Design review of an antibody Fv against 5-hydroxyisourate hydrolase

A tyrosine on one strand of the target, 5-hydroxyisourate hydrolase from Neoptera, lay against the first heavy-chain binding loop of the starting antibody. All structures and binding effects described here were predicted by computation, and none was measured.

Target sequence: MNDIDVVKFNNRLSVIENHLNASTQFRQNIPITMASAKPPITTHVLDTSRGTPVTGLQVSLYKLIDGRWTYINEGVTNSDGRFGNFLERSDFTPGRYKLHYDVDRFFEARKQDTLYPFIEIVFDCRAPNDHYHVPLLLSPFGYTTYRGT

Starting design: VH: DVQLQESGPSLVKPSQTLSLTCSVTGDSIIRGPWSWIRKFPGNRLEYMGYVKYNGSTNYNPSLKSRISITRDTSKNQYYLDLNSVTTEDTATYYCANLGLGYWGQGTLVTVSA VL: DIVLTQSPATLSVTPGNSVSLSCRASQSVDMQLHWYQQKSHESPRLLIKYASRRESGIPSRFSGSGSGTDFTLSINSVETEDFGMYFCQQSEKKPYTFGGGTKLEIK

Predicted complex (target, then binder):
Amino acid sequence: MNDIDVVKFNNRLSVIENHLNASTQFRQNIPITMASAKPPITTHVLDTSRGTPVTGLQVSLYKLIDGRWTYINEGVTNSDGRFGNFLERSDFTPGRYKLHYDVDRFFEARKQDTLYPFIEIVFDCRAPNDHYHVPLLLSPFGYTTYRGT
Amino acid sequence: DVQLQESGPSLVKPSQTLSLTCSVTGDSIIRGPWSWIRKFPGNRLEYMGYVKYNGSTNYNPSLKSRISITRDTSKNQYYLDLNSVTTEDTATYYCANLGLGYWGQGTLVTVSA
Amino acid sequence: DIVLTQSPATLSVTPGNSVSLSCRASQSVDMQLHWYQQKSHESPRLLIKYASRRESGIPSRFSGSGSGTDFTLSINSVETEDFGMYFCQQSEKKPYTFGGGTKLEIK
């Protein structure tokens, strides 16, 4: 994917991105699970129109570096609708990240219309030892995201 | 249009260091991971390692003590150094960005006395 | 390391006929399996990402299927331009690994 291949998605359907910024500001808590087990960034995609996990959906992770979205890694959601092998803990640093979901190809394979060519979720990671789980509740004409666990 | 081009010697003596350059045009090497891959005689492919978006590296453990991948963002180039080569390192070497689907043309390096 | 075993090693086919190429992983790679074509004197060309996602510009006669450990690349109505080497590659676990390849040749 080259510079700005990914059209910025200005849809503000989720309040959760704003809460992610606020919730990470003053970390004095010891997030035990972050230090020992979890990858720093994970996602989970559920098809709310069918009540099923979204399998085979391509998801890409980017970090904003010097004003540019820098590609980090990608994969596809598994049979449970999950993917989290974007970034190892040792490579994680605080900053602004973006997840890109290639929704159009997913619905095209099912021969379903959708409003979304893709969905992008931008969020801040402020705590270097924290875990950022970003679920996507997806239907053809709506989505919701929030910070999960 | 993104293009990758390998350059370097085609012949290296055993015990020396194999050094290759990948020159990238049409995109910045700051973006995303940049890899080295080699193809041995007999068509076996080996993923050697890459330099990450943050400048750090990940190497195939089989090469970890001998391999170094570095970059020069001002020249838009990244490099492979493989130390202490033997004839078993004879291969065609490719630079690549697998996430974006870009591959260089490949350069054959022969290791012989 | 995850070993990818491709079979058959060589597959002879008359143009117009259809073929299937197999890739088996030594442990699950879920859907993180990709297919490349490499013709003589050319660099590898990505055909299929994530088991079944055909890349832009790849003819519809190419298709991929499978998940977990067993994967198939299918070519319907092989054309003369399709002859060459085919490799699978996994990106589930580092180090990433390639299969040994299948040579597709004219019968």

Numbering runs sequentially along each chain and follows no antibody convention. That tyrosine was target Tyr71. Each trial modified the best design so far, called the template, and was compared with it.

In trial 1, heavy-chain R31Y, G99Y and L100T with light-chain R53E were predicted to weaken binding greatly. Heavy-chain Arg31 had hydrogen-bonded to the backbone of target Trp69, and light-chain Arg53 had formed a salt bridge with target Asp102. The variant had no reliable pose, and no single substitution could be blamed.

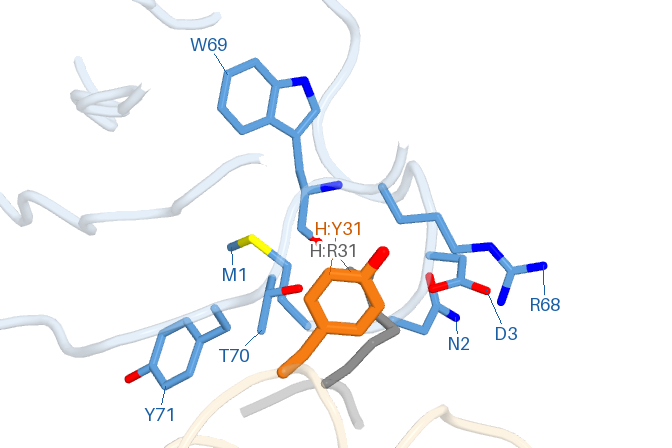
Heavy-chain R31Y, laid onto the template's pose near target Trp69, Thr70 and Tyr71, with the old side chain gray, the new one orange and target residues blue. Dashes in these pictures mark polar contacts in a single prediction; the description keeps to bonds found in a majority of the models.

With heavy-chain P33K engineered into the binder in trial 2, the target was expected to find it a far looser partner. Pro33, in CDR-H1, had rested against target Tyr71, and the variant could not be placed with confidence. A long, charged lysine may have fitted poorly there or altered the loop's shape.

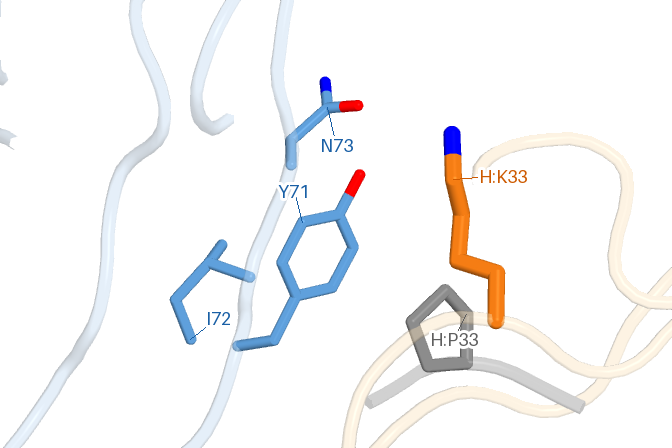
Heavy-chain P33K near target Tyr71, Ile72 and Asn73.

In trial 3, predicted binding with heavy-chain G99N improved. Gly99, in CDR-H3, had only grazed target Tyr71 and Glu74, whereas asparagine hydrogen-bonded to target Tyr71 and Asn73. Its short amide apparently reached polar partners that glycine left unused. Heavy-chain Asn54 also gained a hydrogen bond to target Asp91, while heavy-chain Pro33 lost its packing on Tyr71. This variant became the template.

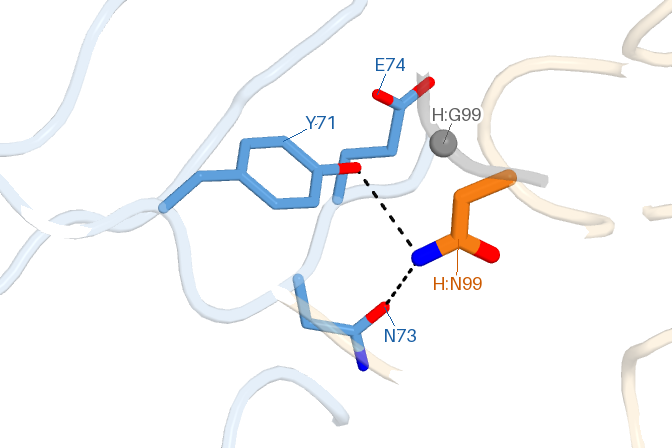
Heavy-chain G99N near target Tyr71, Asn73 and Glu74.

Light-chain M31L, in trial 4, was predicted to improve binding and was carried forward. Both side chains at this CDR-L1 position made only marginal contact with target Thr55, Gly56, Val76 and Thr77, so the contacts did not explain the gain.

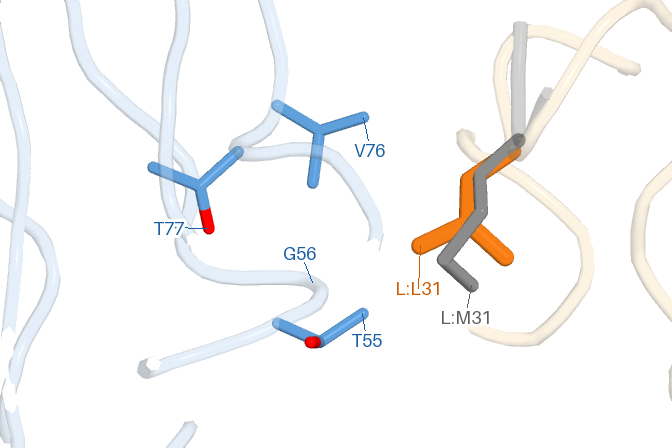
Light-chain M31L near target Thr55, Gly56, Val76 and Thr77.

Given heavy-chain N99L in trial 5, the binder was expected to be a looser partner for the target. Leucine lay against target Tyr71 and Glu74 but lost the hydrogen bonds to Tyr71 and Asn73. Since the two side chains are similar in size, the amide's polarity probably mattered. The template kept Asn99.

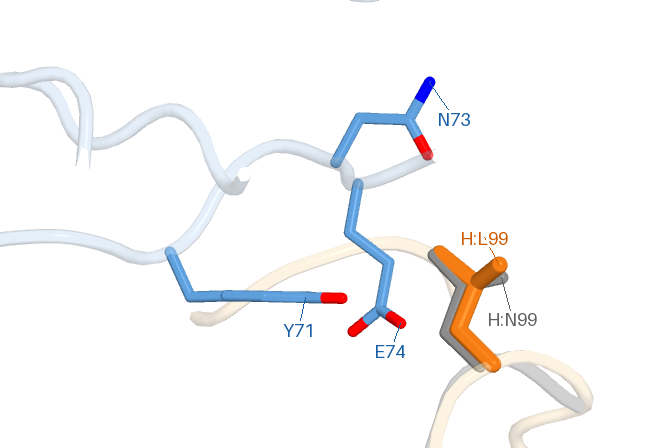
Heavy-chain N99L near target Tyr71, Asn73 and Glu74.

In trial 6, modelled binding with light-chain R53D worsened. Arg53, in CDR-L2, had packed against target Gln58 and Arg105, with a hydrogen bond to Gln58 and a salt bridge to target Asp102. Aspartate removed the like-charge pairing with Arg105 but scarcely reached the target. Its short length, and perhaps a negative charge near Asp102, likely accounted for the loss.

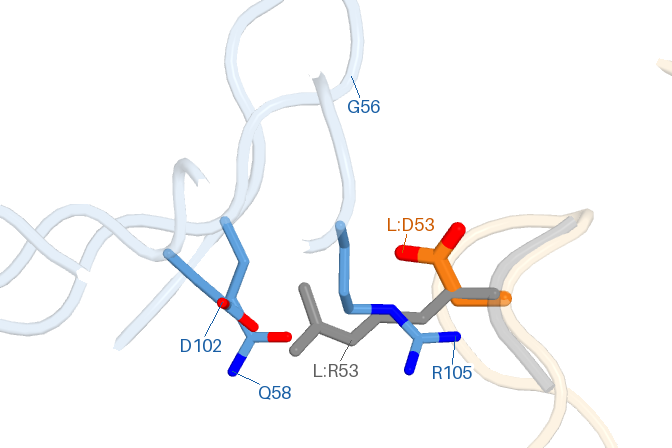
Light-chain R53D near target Gln58, Asp102 and Arg105.

The reversion heavy-chain N99G, in trial 7, was predicted to weaken binding sharply. Glycine gave up both the hydrogen bonds to target Tyr71 and Asn73 and the packing on Tyr71, merely brushing target Glu74. Leucine had at least preserved packing, which may explain its milder penalty.

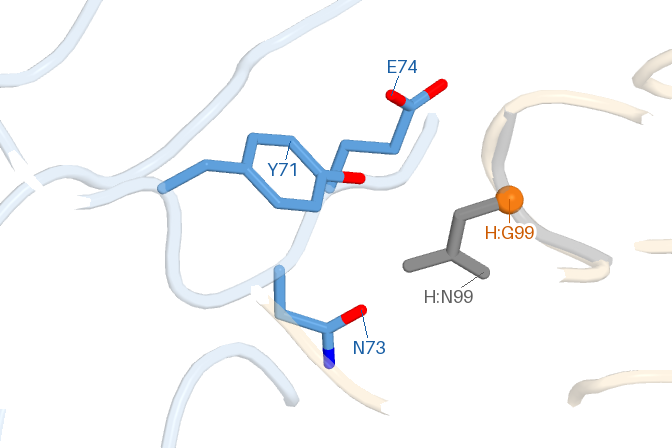
Heavy-chain N99G near target Tyr71, Asn73 and Glu74.

When trial 8 introduced heavy-chain R31L, G32L and N99M with light-chain K49W, the target was expected to find a much looser partner. The substitutions removed the amide of heavy-chain Asn99 and the salt bridge from light-chain framework Lys49 to target Glu74. They also added bulk at heavy-chain Gly32, whose backbone had hydrogen-bonded to that of target Tyr71. No dependable pose emerged, and the effects could not be separated.

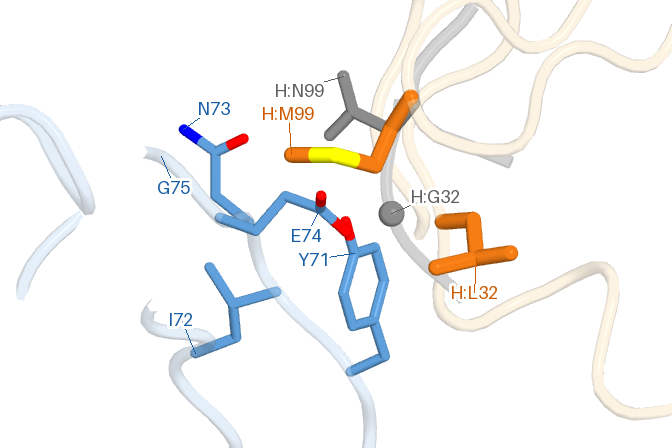
Heavy-chain N99M and G32L, laid onto the template's pose near target Tyr71, Asn73 and Glu74.

In trial 9, computed binding with light-chain Q32L declined. Gln32, in CDR-L1, had lightly touched target Gly75, Val76 and Phe83. Leucine kept only a faint contact with Val76, and light-chain Asp30 lost its packing on target Asn78. In the starting design, Gln32 had hydrogen-bonded to the Val76 backbone, so a polar tip may have suited this position, although that bond was absent from the template's model.

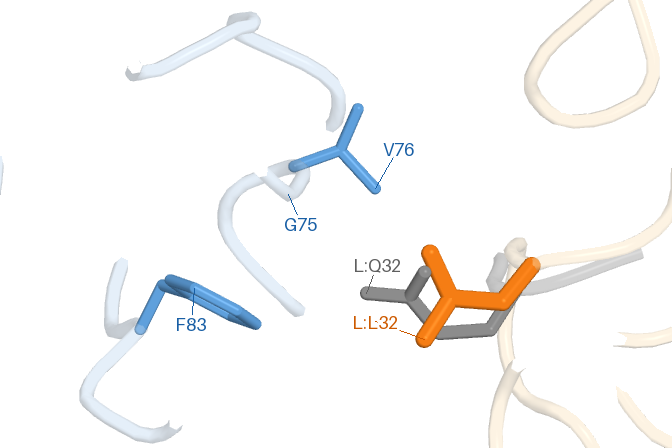
Light-chain Q32L near target Gly75, Val76 and Phe83.

Light-chain D30N, in trial 10, was predicted to weaken binding. Aspartate and asparagine both lay against target Asn78, leaving the result unexplained by contacts, though the lost negative charge may have contributed. The template kept Asp30.

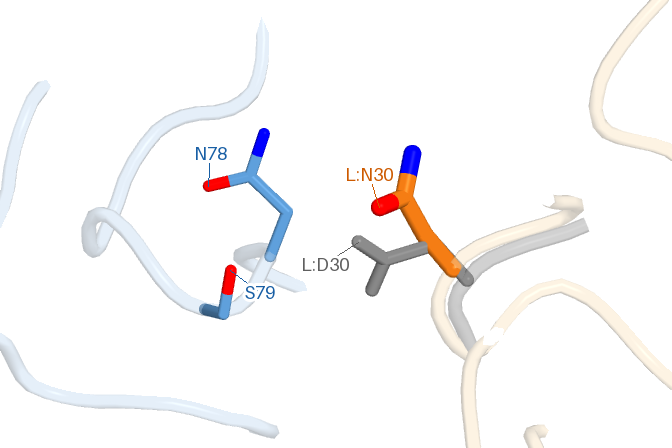
Light-chain D30N near target Asn78 and Ser79.

Once heavy-chain L100K was built in for trial 11, the target was expected to find the binder a tighter partner. Leu100, in CDR-H3, had hardly met target Tyr71, whereas lysine packed against it. The longer side chain probably bridged the gap, and its charge may have suited nearby target Glu74. Although heavy-chain Arg31 now sat close to the like-charged target Arg68, the variant became the template.

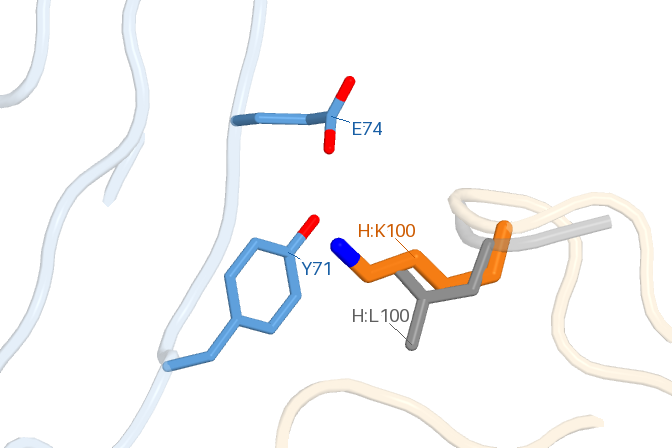
Heavy-chain L100K near target Tyr71 and Glu74.

In trial 12, predicted binding with light-chain R53M held about level, and the template was unchanged. Methionine preserved the packing on target Gln58 and Arg105 while dropping the hydrogen bond, the salt bridge to target Asp102 and the like-charge pairing with Arg105. Those electrostatic changes may have cancelled out. Alongside the aspartate result, this suggested that reach mattered more than positive charge.

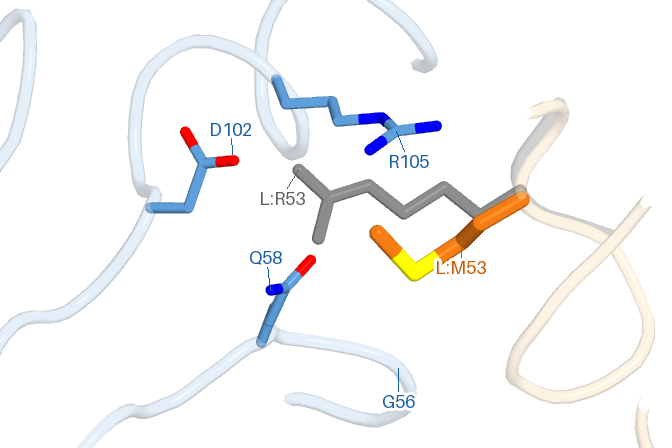
Light-chain R53M near target Gln58, Asp102 and Arg105.

Heavy-chain I30T, R31Q and Y53F with light-chain R53M, in trial 13, were predicted to improve binding, and all were carried forward. On the heavy chain, Gln31 shed the like-charge pairing with target Arg68, packed against target Thr70 and hydrogen-bonded to the Tyr71 backbone. Heavy-chain Phe53, in CDR-H2, lost the tyrosine's hydrogen bond to the target Asp91 backbone but kept its contacts with target Ile65, Ile72 and Leu87 and added Thr70. Heavy-chain position 30 stayed peripheral. Since light-chain R53M alone had been neutral, the gain probably involved the heavy-chain substitutions, but none was isolated.

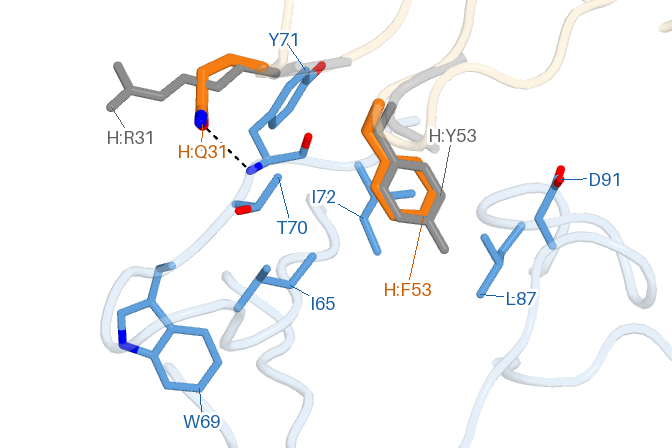
Heavy-chain Y53F and R31Q near target Ile65, Thr70, Tyr71, Ile72, Leu87 and Asp91.

With heavy-chain T30Y and light-chain D30Q, M53E and R54D installed in trial 14, the target was expected to find a far looser partner. In the template, light-chain Met53 had packed against target Gln58 and Arg105, the light-chain Arg54 backbone had hydrogen-bonded to Arg105, and light-chain Asp30 had contacted target Asn78. Adjacent acids near target Asp102 may have been unfavorable, but without a trustworthy pose the cause remained open.

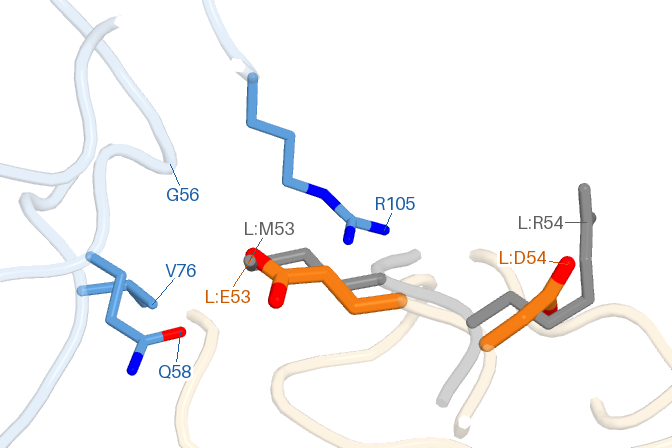
Light-chain M53E and R54D near target Gln58 and Arg105.

The best design overall came from trial 13, with a confidently modelled interface and predicted binding far better than the start. It carried heavy-chain I30T, R31Q, Y53F, G99N and L100K, and light-chain M31L and R53M.

Final design: VH: DVQLQESGPSLVKPSQTLSLTCSVTGDSITQGPWSWIRKFPGNRLEYMGYVKFNGSTNYNPSLKSRISITRDTSKNQYYLDLNSVTTEDTATYYCANLNKGYWGQGTLVTVSA VL: DIVLTQSPATLSVTPGNSVSLSCRASQSVDLQLHWYQQKSHESPRLLIKYASMRESGIPSRFSGSGSGTDFTLSINSVETEDFGMYFCQQSEKKPYTFGGGTKLEIK

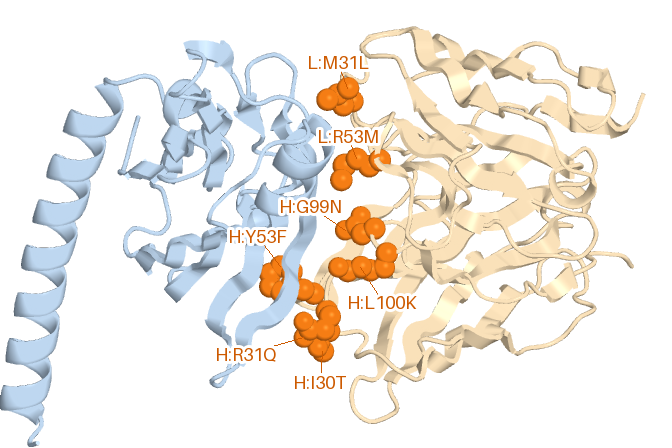
The whole final complex, with the target pale blue, the binder pale orange and side chains that differ from the start as orange spheres.

The predictions favored a binder centered on the target's Thr70 to Val76 stretch. The clearest preference was a short amide at heavy-chain 99 to hydrogen-bond with target Tyr71 and Asn73. Next came lysine at heavy-chain 100, which in the final model packed against Tyr71 and joined light-chain Lys49 and Tyr50 in engaging target Glu74. Heavy-chain Gln31 and Gly32 bonded to the Tyr71 backbone, and an aromatic ring at heavy-chain 53 covered target Ile65, Ile72 and Leu87. Heavy-chain Lys52 and light-chain Lys94 met the target's acidic Glu88 and Asp91 patch, though neither was varied.

On the light chain, the predictions favored Asp30, Leu31, a polar Gln32 and a long side chain at 53, either arginine or methionine, against target Gln58 and Arg105. They disfavored glycine or leucine at heavy-chain 99, lysine in place of heavy-chain Pro33, and aspartate at light-chain 53. Glutamate at light-chain 53 and bulk at heavy-chain 32 were also suspect, but were tried only in combinations.